The target is an HTH marR-type domain-containing protein: MSNRKAMISETLVRVLNKALANQRKPQRYGLEDMLYPAEMHMVMLIGQNPASGVTELAAKAGTTKGAVSQMIQRLVNKGLICKSSSPASGRRVFLELTNRGKVAFYSHERLHEESDRELILFIERLHRDQVKVLEKFLMLVEQGIDKRSET

The starting design is a 92-residue minibinder: DRVDAEFSFAERFFRAFVKADKEALDNLEDLFDESPELRKAVKRVAKLSEPSRRRIAARAAEKFGIPKSQAEAYLQVMLDGYRAVRRRRRRR

Computed backbone of the complex, before any changes:
């Protein structure tokens, strides 16, 4: 087994463990109520992708439509999201942030712009072929995870 | 001076959000509809440069003991609400 594979694998496991530990820590994002990171992630997806439906959000979140529907209902109940429709949408229901949802969205956006600055600058300096290598690596990791959870 | 005056108007907005953010946020557009004085105050803040608005938010964060990101979020929501009400009132 190559030394490169072992180093990458160890780093990936460490990153995933840190992400899982963080999922247990609800935080305020400029609100009285606490939000778990998964809830905040859905708020971010809706704010960044206006007029998206459940199917598109599930794909972007890397989860099922059922899980997204349940998350949306929780966020509606917390007053962070509302369901809307318009003649322009062909009577299709779409999701919008409420003013409380926008406070969470803008607060999170500002915090991540500061904390992620070095990562963003690193990505911006990559050549197109290097970005493709990173994308392929992440796709293969995701594929392996998906195969394990299907059985 | 002018920054102090604009902060004084914005201060009441920040105080309302810090004290009772759910109620203030839920009623924001109604408050703008019902108060020409509030609309005028927010219009003045909206005309300020981005650096000036960031200074107002930073002052509010310090005064009310909230994160700067939260103060900036409140300010952005205030501006969004004002723009929504302004669009409605411009019909005719």

The site comprises a target helix, from Asn99 to Glu114, and a neighboring loop, from Arg28 to Asp33. The binder meets it mainly with helix 5, helped by helix 2. Every structure and binding outcome discussed here is computed, and none is measured. Each variant is compared with the parent sequence, the best design so far.

## A73G

Q: Say we engineer A73G into the binder. Gain, loss, or no real change in binding?

A: No real change is predicted. Ala73, in binder helix 5, rests against target Val103, Tyr106 and Ser107. Glycine only grazes the last two, and binder Glu29 loses its hydrogen bond to target Asn99. The methyl group seems dispensable, but the parent sequence stays.

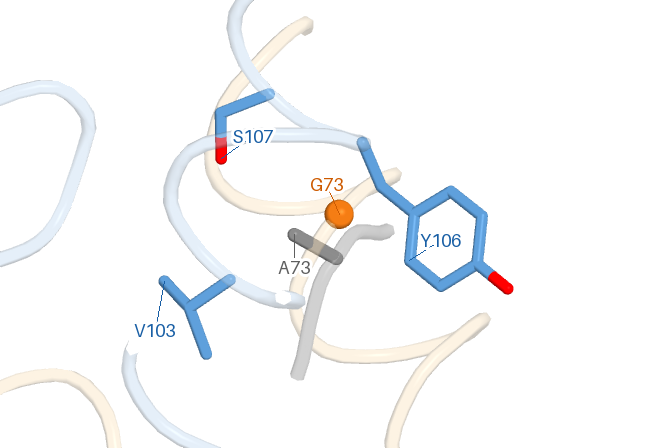
A73G beside target Val103, Tyr106 and Ser107, with the old side chain gray, the new orange and target residues blue. Here and below, any dashes link polar atoms that lie close in one sampled model; the text goes by what most predictions agree on, which may be fewer bonds.

## D26E+V77M

Q: Would D26E+V77M outcompete the parent sequence for the target?

A: No, it is predicted to lose badly. Binder Asp26, in helix 2, only brushes target Arg100, while Val77, in helix 5, nestles among target Asn99, Lys102, Val103 and Tyr106. The variant cannot be placed reliably. Methionine may be too long for that niche, though neither mutation is tested alone.

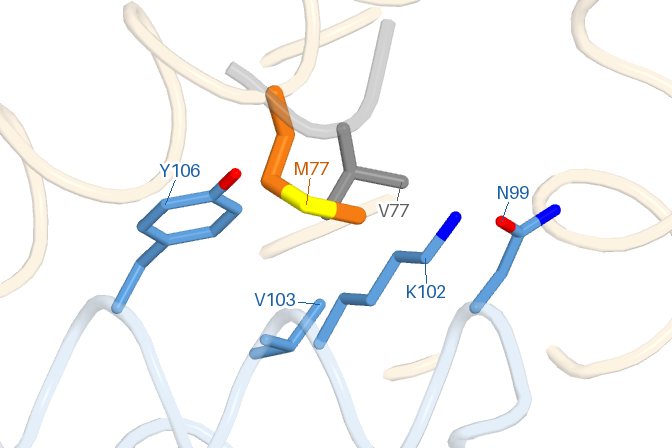
V77M with target Asn99, Lys102, Val103 and Tyr106.

## A73W

Q: For A73W, in which direction does binding move, if any?

A: Sharply downward, by prediction. No dependable bound arrangement emerges. The binder's alanine lies close against the target helix, so a bulky indole probably cannot fit.

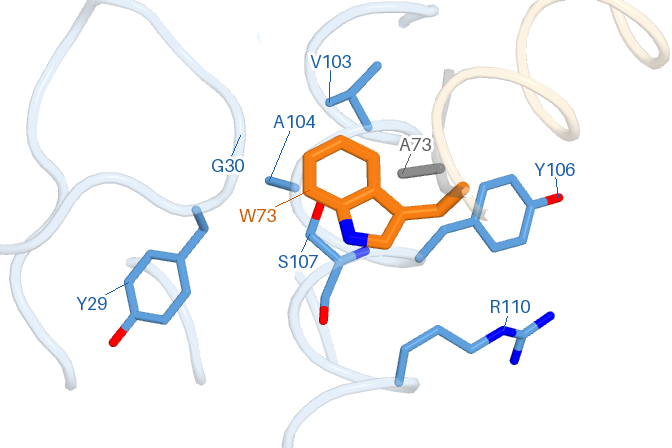
A73W laid onto the parent's pose, near target Tyr29, Gly30, Val103, Tyr106 and Ser107.

## K22D

Q: Suppose we introduce K22D. Gain, loss, or no real change?

A: No real change in predicted binding. This binder loop residue touches target Arg100, and aspartate adds a salt bridge to it. Meanwhile, binder Glu29 loses its bond to target Asn99, possibly offsetting the benefit. Lysine stays.

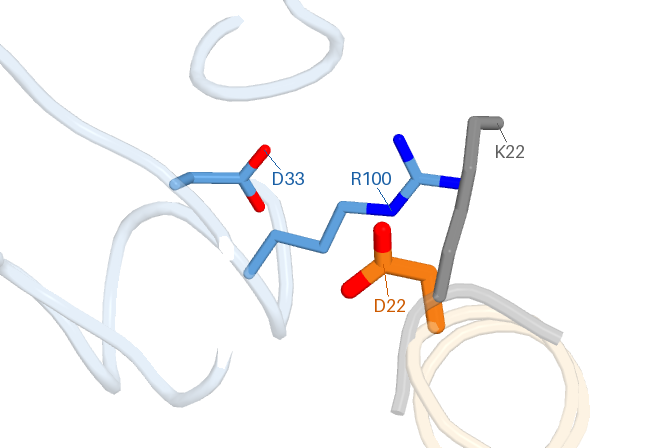
K22D with target Asp33 and Arg100.

## Q70S+A73G

Q: Would Q70S+A73G beat the parent sequence to the target?

A: Yes, the prediction suggests it would. In binder helix 5, Gln70 leans on target Gly30, whereas serine hydrogen-bonds to that residue's backbone. Gly73 only skims the target helix. Binder Ser69 gains a backbone hydrogen bond to target Ser107, binder Arg54 a salt bridge to target Glu113, and binder Tyr74 contact with target Gly30, although the Glu29 bond goes.

Since A73G alone is neutral, serine probably makes the difference, by itself or together with glycine. Both mutations carry forward.

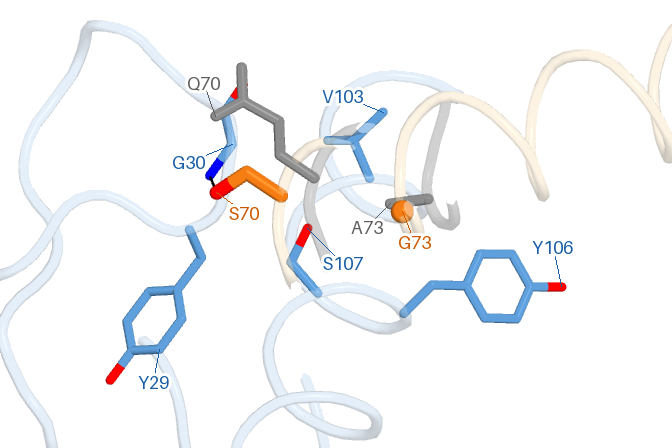
Q70S+A73G with target Tyr29, Gly30, Val103, Tyr106 and Ser107.

## V77A

Q: Which way, if either, does V77A shift binding?

A: Downward: modelled binding deteriorates. Alanine scarcely reaches target Asn99, Lys102, Val103 and Tyr106, probably leaving valine's niche underfilled. Binder Glu29 regains its bond to target Asn99 without rescuing the variant, so valine stays.

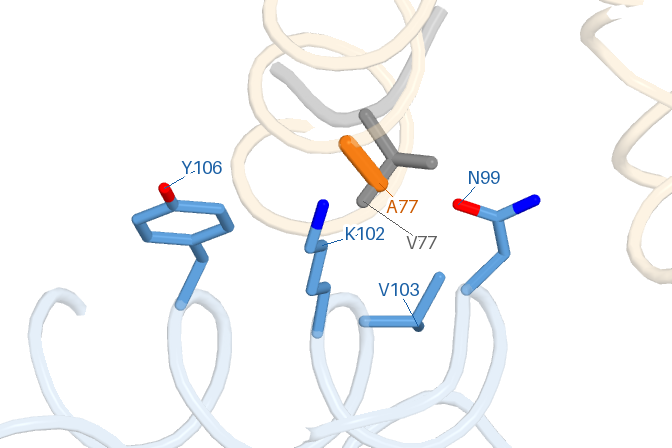
V77A with target Asn99, Lys102, Val103 and Tyr106.

## A5R

Q: Say we build in A5R. Gain, loss, or no real change?

A: No real change is expected. Neither residue makes lasting target contact from this spot in binder helix 1, so the new charge has no evident partner. Alanine stays.

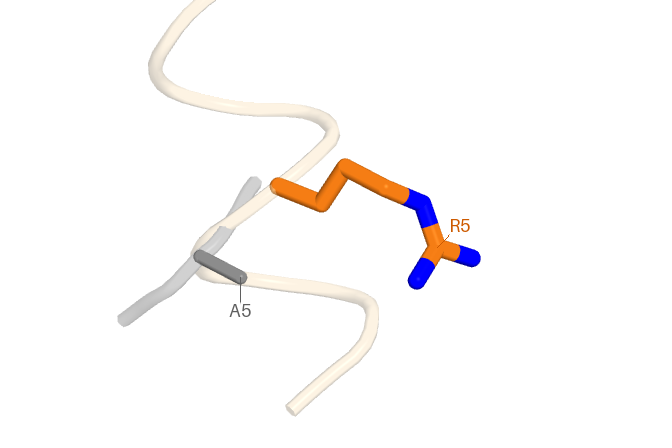
A5R, with no target residue near enough to draw.

## F17L+V18T+F32L+E72D

Q: Would F17L+V18T+F32L+E72D outcompete the parent sequence?

A: Yes, it is predicted to win. In the parent, Glu72 of binder helix 5 simply lies against target Arg110. The shorter aspartate keeps that contact and forms a salt bridge, despite approaching the similarly charged target Glu114. Binder Glu29 again bonds to target Asn99.

The other mutations, in binder helices 1 and 2, make no sustained target contact but might adjust the binder's own packing. We cannot single out a cause, and all four carry forward.

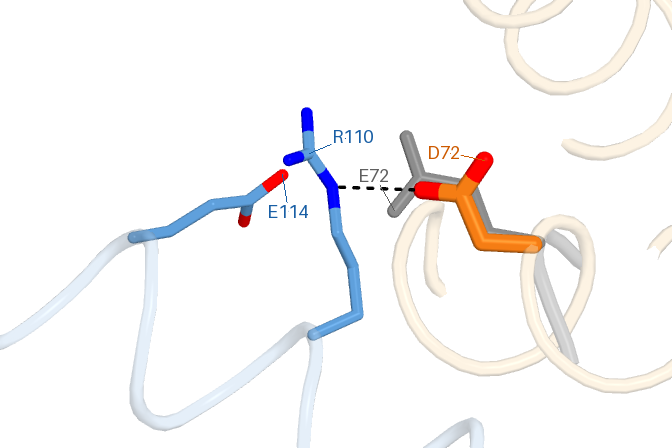
E72D with target Arg110 and Glu114.

## K22R+R59V+Q76M+V77A

Q: For K22R+R59V+Q76M+V77A, what is the direction of any change?

A: Downward: predicted binding weakens. Binder Arg22 puts positive charge beside target Arg100, and Ala77 again gives up valine's snug fit. Binder Met76 touches target Tyr106 as glutamine does, and position 59, in helix 4, stays out of the interface. V77A is suspect because it loses alone, though repulsion may contribute. None is kept.

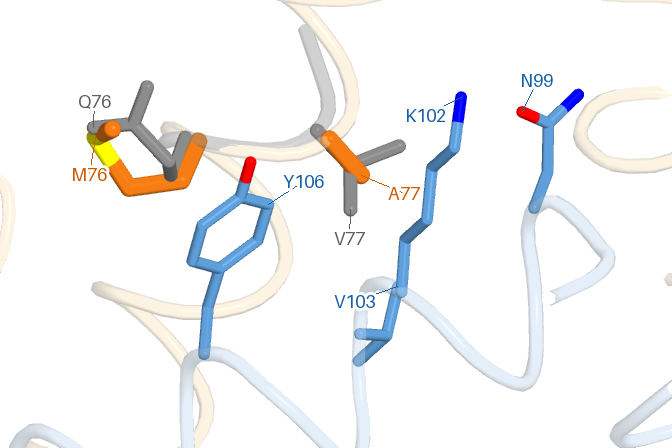
Q76M+V77A with target Asn99, Lys102, Val103 and Tyr106.

## K40R+V77A

Q: Suppose we make K40R+V77A. Gain, loss, or no real change?

A: A predicted loss. Position 40, in binder helix 3, has no consistent target contact either way. Ala77 again falls short of the target helix, and binder Asp72 loses both its salt bridge to target Arg110 and its proximity to target Glu114. The missing valine is the likeliest cause, and the parent stands.

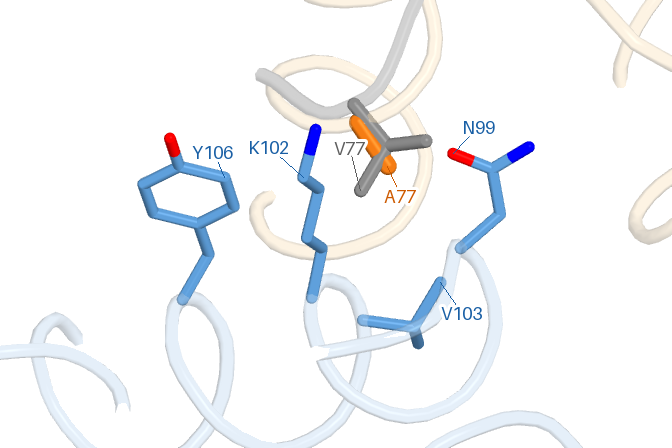
V77A beside target Asn99, Lys102, Val103 and Tyr106.

## S70A+D72P

Q: Would S70A+D72P win against the parent sequence?

A: No, it is expected to lose. Binder Ala70 lacks the hydroxyl that bonds to target Gly30, and Pro72 touches target Arg110 without a salt bridge. Proline may also strain helix 5.

The binder shifts, gaining backbone hydrogen bonds from positions 70 and 73 to target Ser107 but losing its links to target Asn99 through Glu29 and to target Glu113 through Arg54. Either mutation could be responsible, and neither is kept.

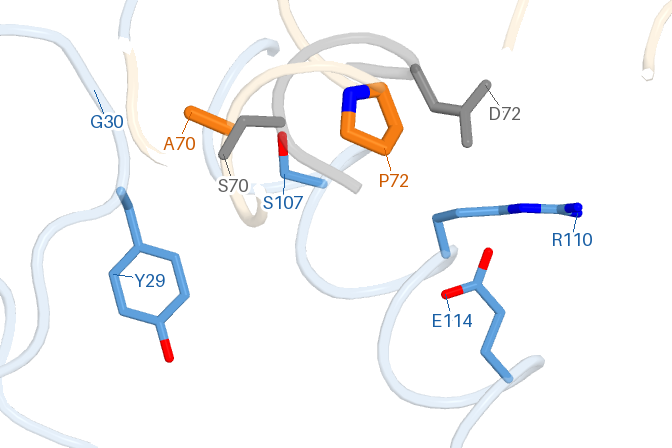
S70A+D72P with target Tyr29, Gly30, Ser107, Arg110 and Glu114.

## S70L

Q: Does S70L move binding up, down, or neither?

A: Neither, according to the prediction. Leucine replaces the hydrogen bond to target Gly30 with nonpolar contact. Binder Tyr74 loses its hold on that glycine, and binder Ser69 trades its bond to target Ser107 for simple contact. Serine stays, but its hydroxyl appears replaceable.

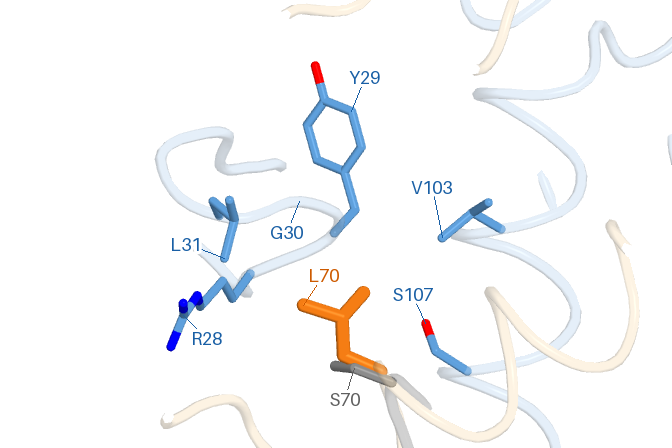
S70L with target Arg28 through Leu31, Val103 and Ser107.

## K68R

Q: Say we engineer in K68R. Gain, loss, or no real change?

A: No real change is computed. Lys68, in binder helix 5, only grazes target Glu114, and arginine finds no regular partner. Swapping positive residues at this edge seems to matter little, and lysine remains.

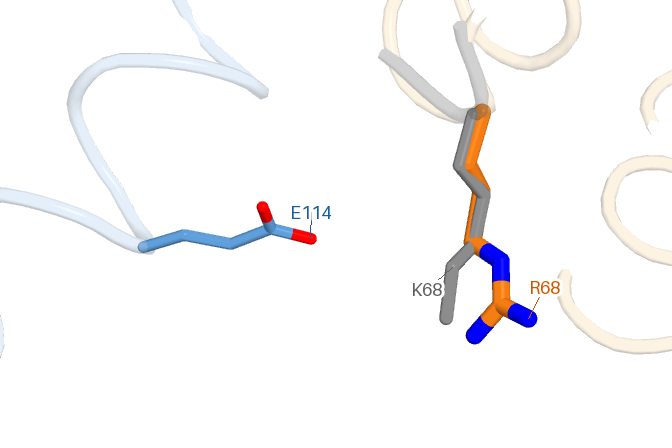
K68R with target Glu114.

## L25H+V77I

Q: Would L25H+V77I outcompete the parent sequence?

A: No, it is predicted to fall far behind, with no trustworthy placement on the target. Leu25, in binder helix 2, lies against target Asn99, Arg100 and Val103 and makes a backbone hydrogen bond to Asn99. Binder Val77 shares that patch. Histidine adds polarity and isoleucine adds bulk, and either might spoil the fit. Both are dropped.

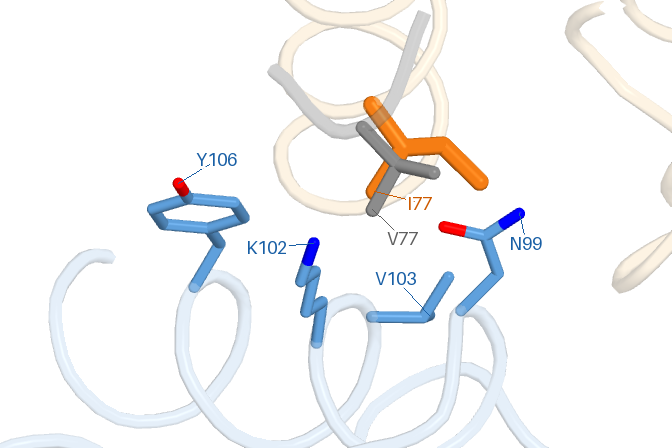
V77I with target Asn99, Lys102, Val103 and Tyr106.

## A20G+R54L

Q: For A20G+R54L, which way does binding go, if it changes?

A: No directional change is predicted. Binder loop residue 20 loses a faint touch on target Glu32. In helix 4, Leu54 still contacts target Arg110, giving up the salt bridge to target Glu113 but removing positive charge near target Arg110 and Arg117.

Elsewhere, binder Lys22 and Glu50 gain salt bridges to target Glu32 and Arg110, respectively, while hydrogen bonds from binder Glu29 and Ser70 disappear. These trades may cancel, and the parent stays.

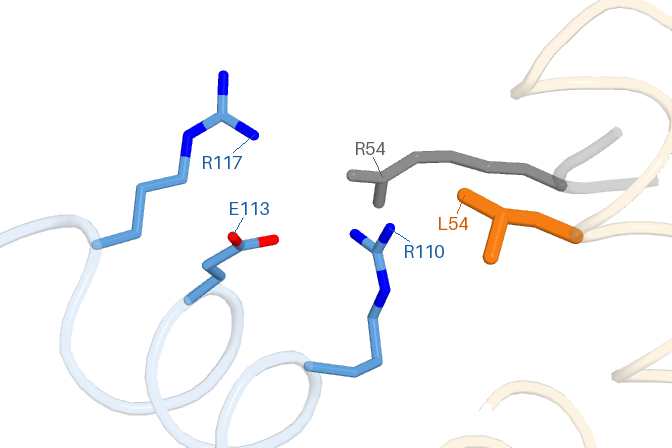
R54L with target Arg110, Glu113 and Arg117.

## F13L

Q: Suppose we introduce F13L. Gain, loss, or no real change?

A: A predicted gain. Neither side chain steadily touches the target from binder helix 1, so direct contacts do not explain it. Binder Lys22 gains a salt bridge to target Asp33, binder Gly65 a backbone hydrogen bond to target Arg28, and binder Ile66 contact with target Leu31, while binder Tyr74 releases target Gly30. Repacking within the binder may change how it meets this loop. The mutation is kept.

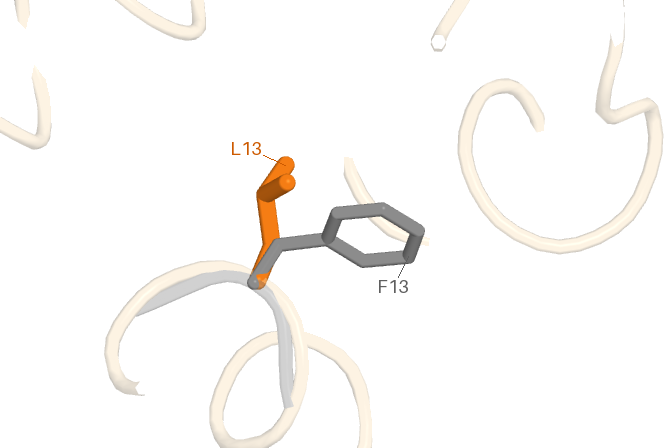
F13L, with no target residue near enough to draw.

## The resulting design

The best design carries F13L+F17L+V18T+F32L+Q70S+E72D+A73G. It is predicted to bind far better than the start, with a confidently modelled interface.

Its sequence is: DRVDAEFSFAERLFRALTKADKEALDNLEDLLDESPELRKAVKRVAKLSEPSRRRIAARAAEKFGIPKSSADGYLQVMLDGYRAVRRRRRRR

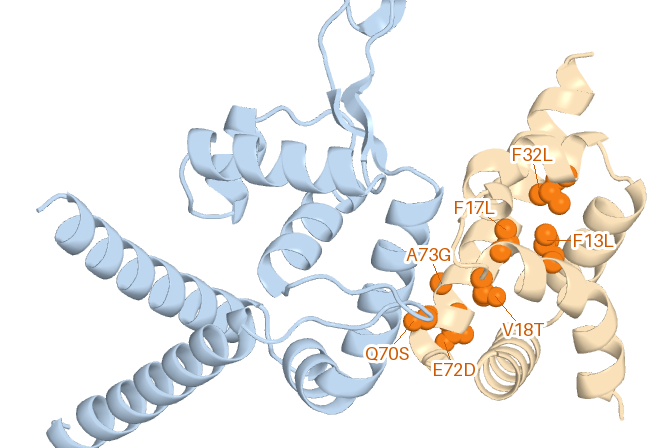
The final complex, with the target pale blue, the binder pale orange and side chains that differ from the start as orange spheres.

## What this target wants

The predictions favor nonpolar binder side chains against the target patch around Asn99 and Val103: leucine at 25 and, most clearly, valine at 77. Binder Gln76 and Asp80 engage neighboring target Tyr106. Binder position 73 suits glycine or alanine.

Serine at binder position 70 can hydrogen-bond to the target loop, finally through the backbone of Tyr29, and joins binder Ser69 in bonding to target Ser107, though leucine at 70 is tolerated. Aspartate at binder position 72 complements target Arg110. Positions outside the interface also deserve attention, as F13L shows.

The predictions argue against tryptophan at 73 and alanine at 77. Larger residues at 77, histidine at 25 and proline at 72 are suspect, although each appears only in combination. An added salt bridge does not by itself ensure better predicted binding.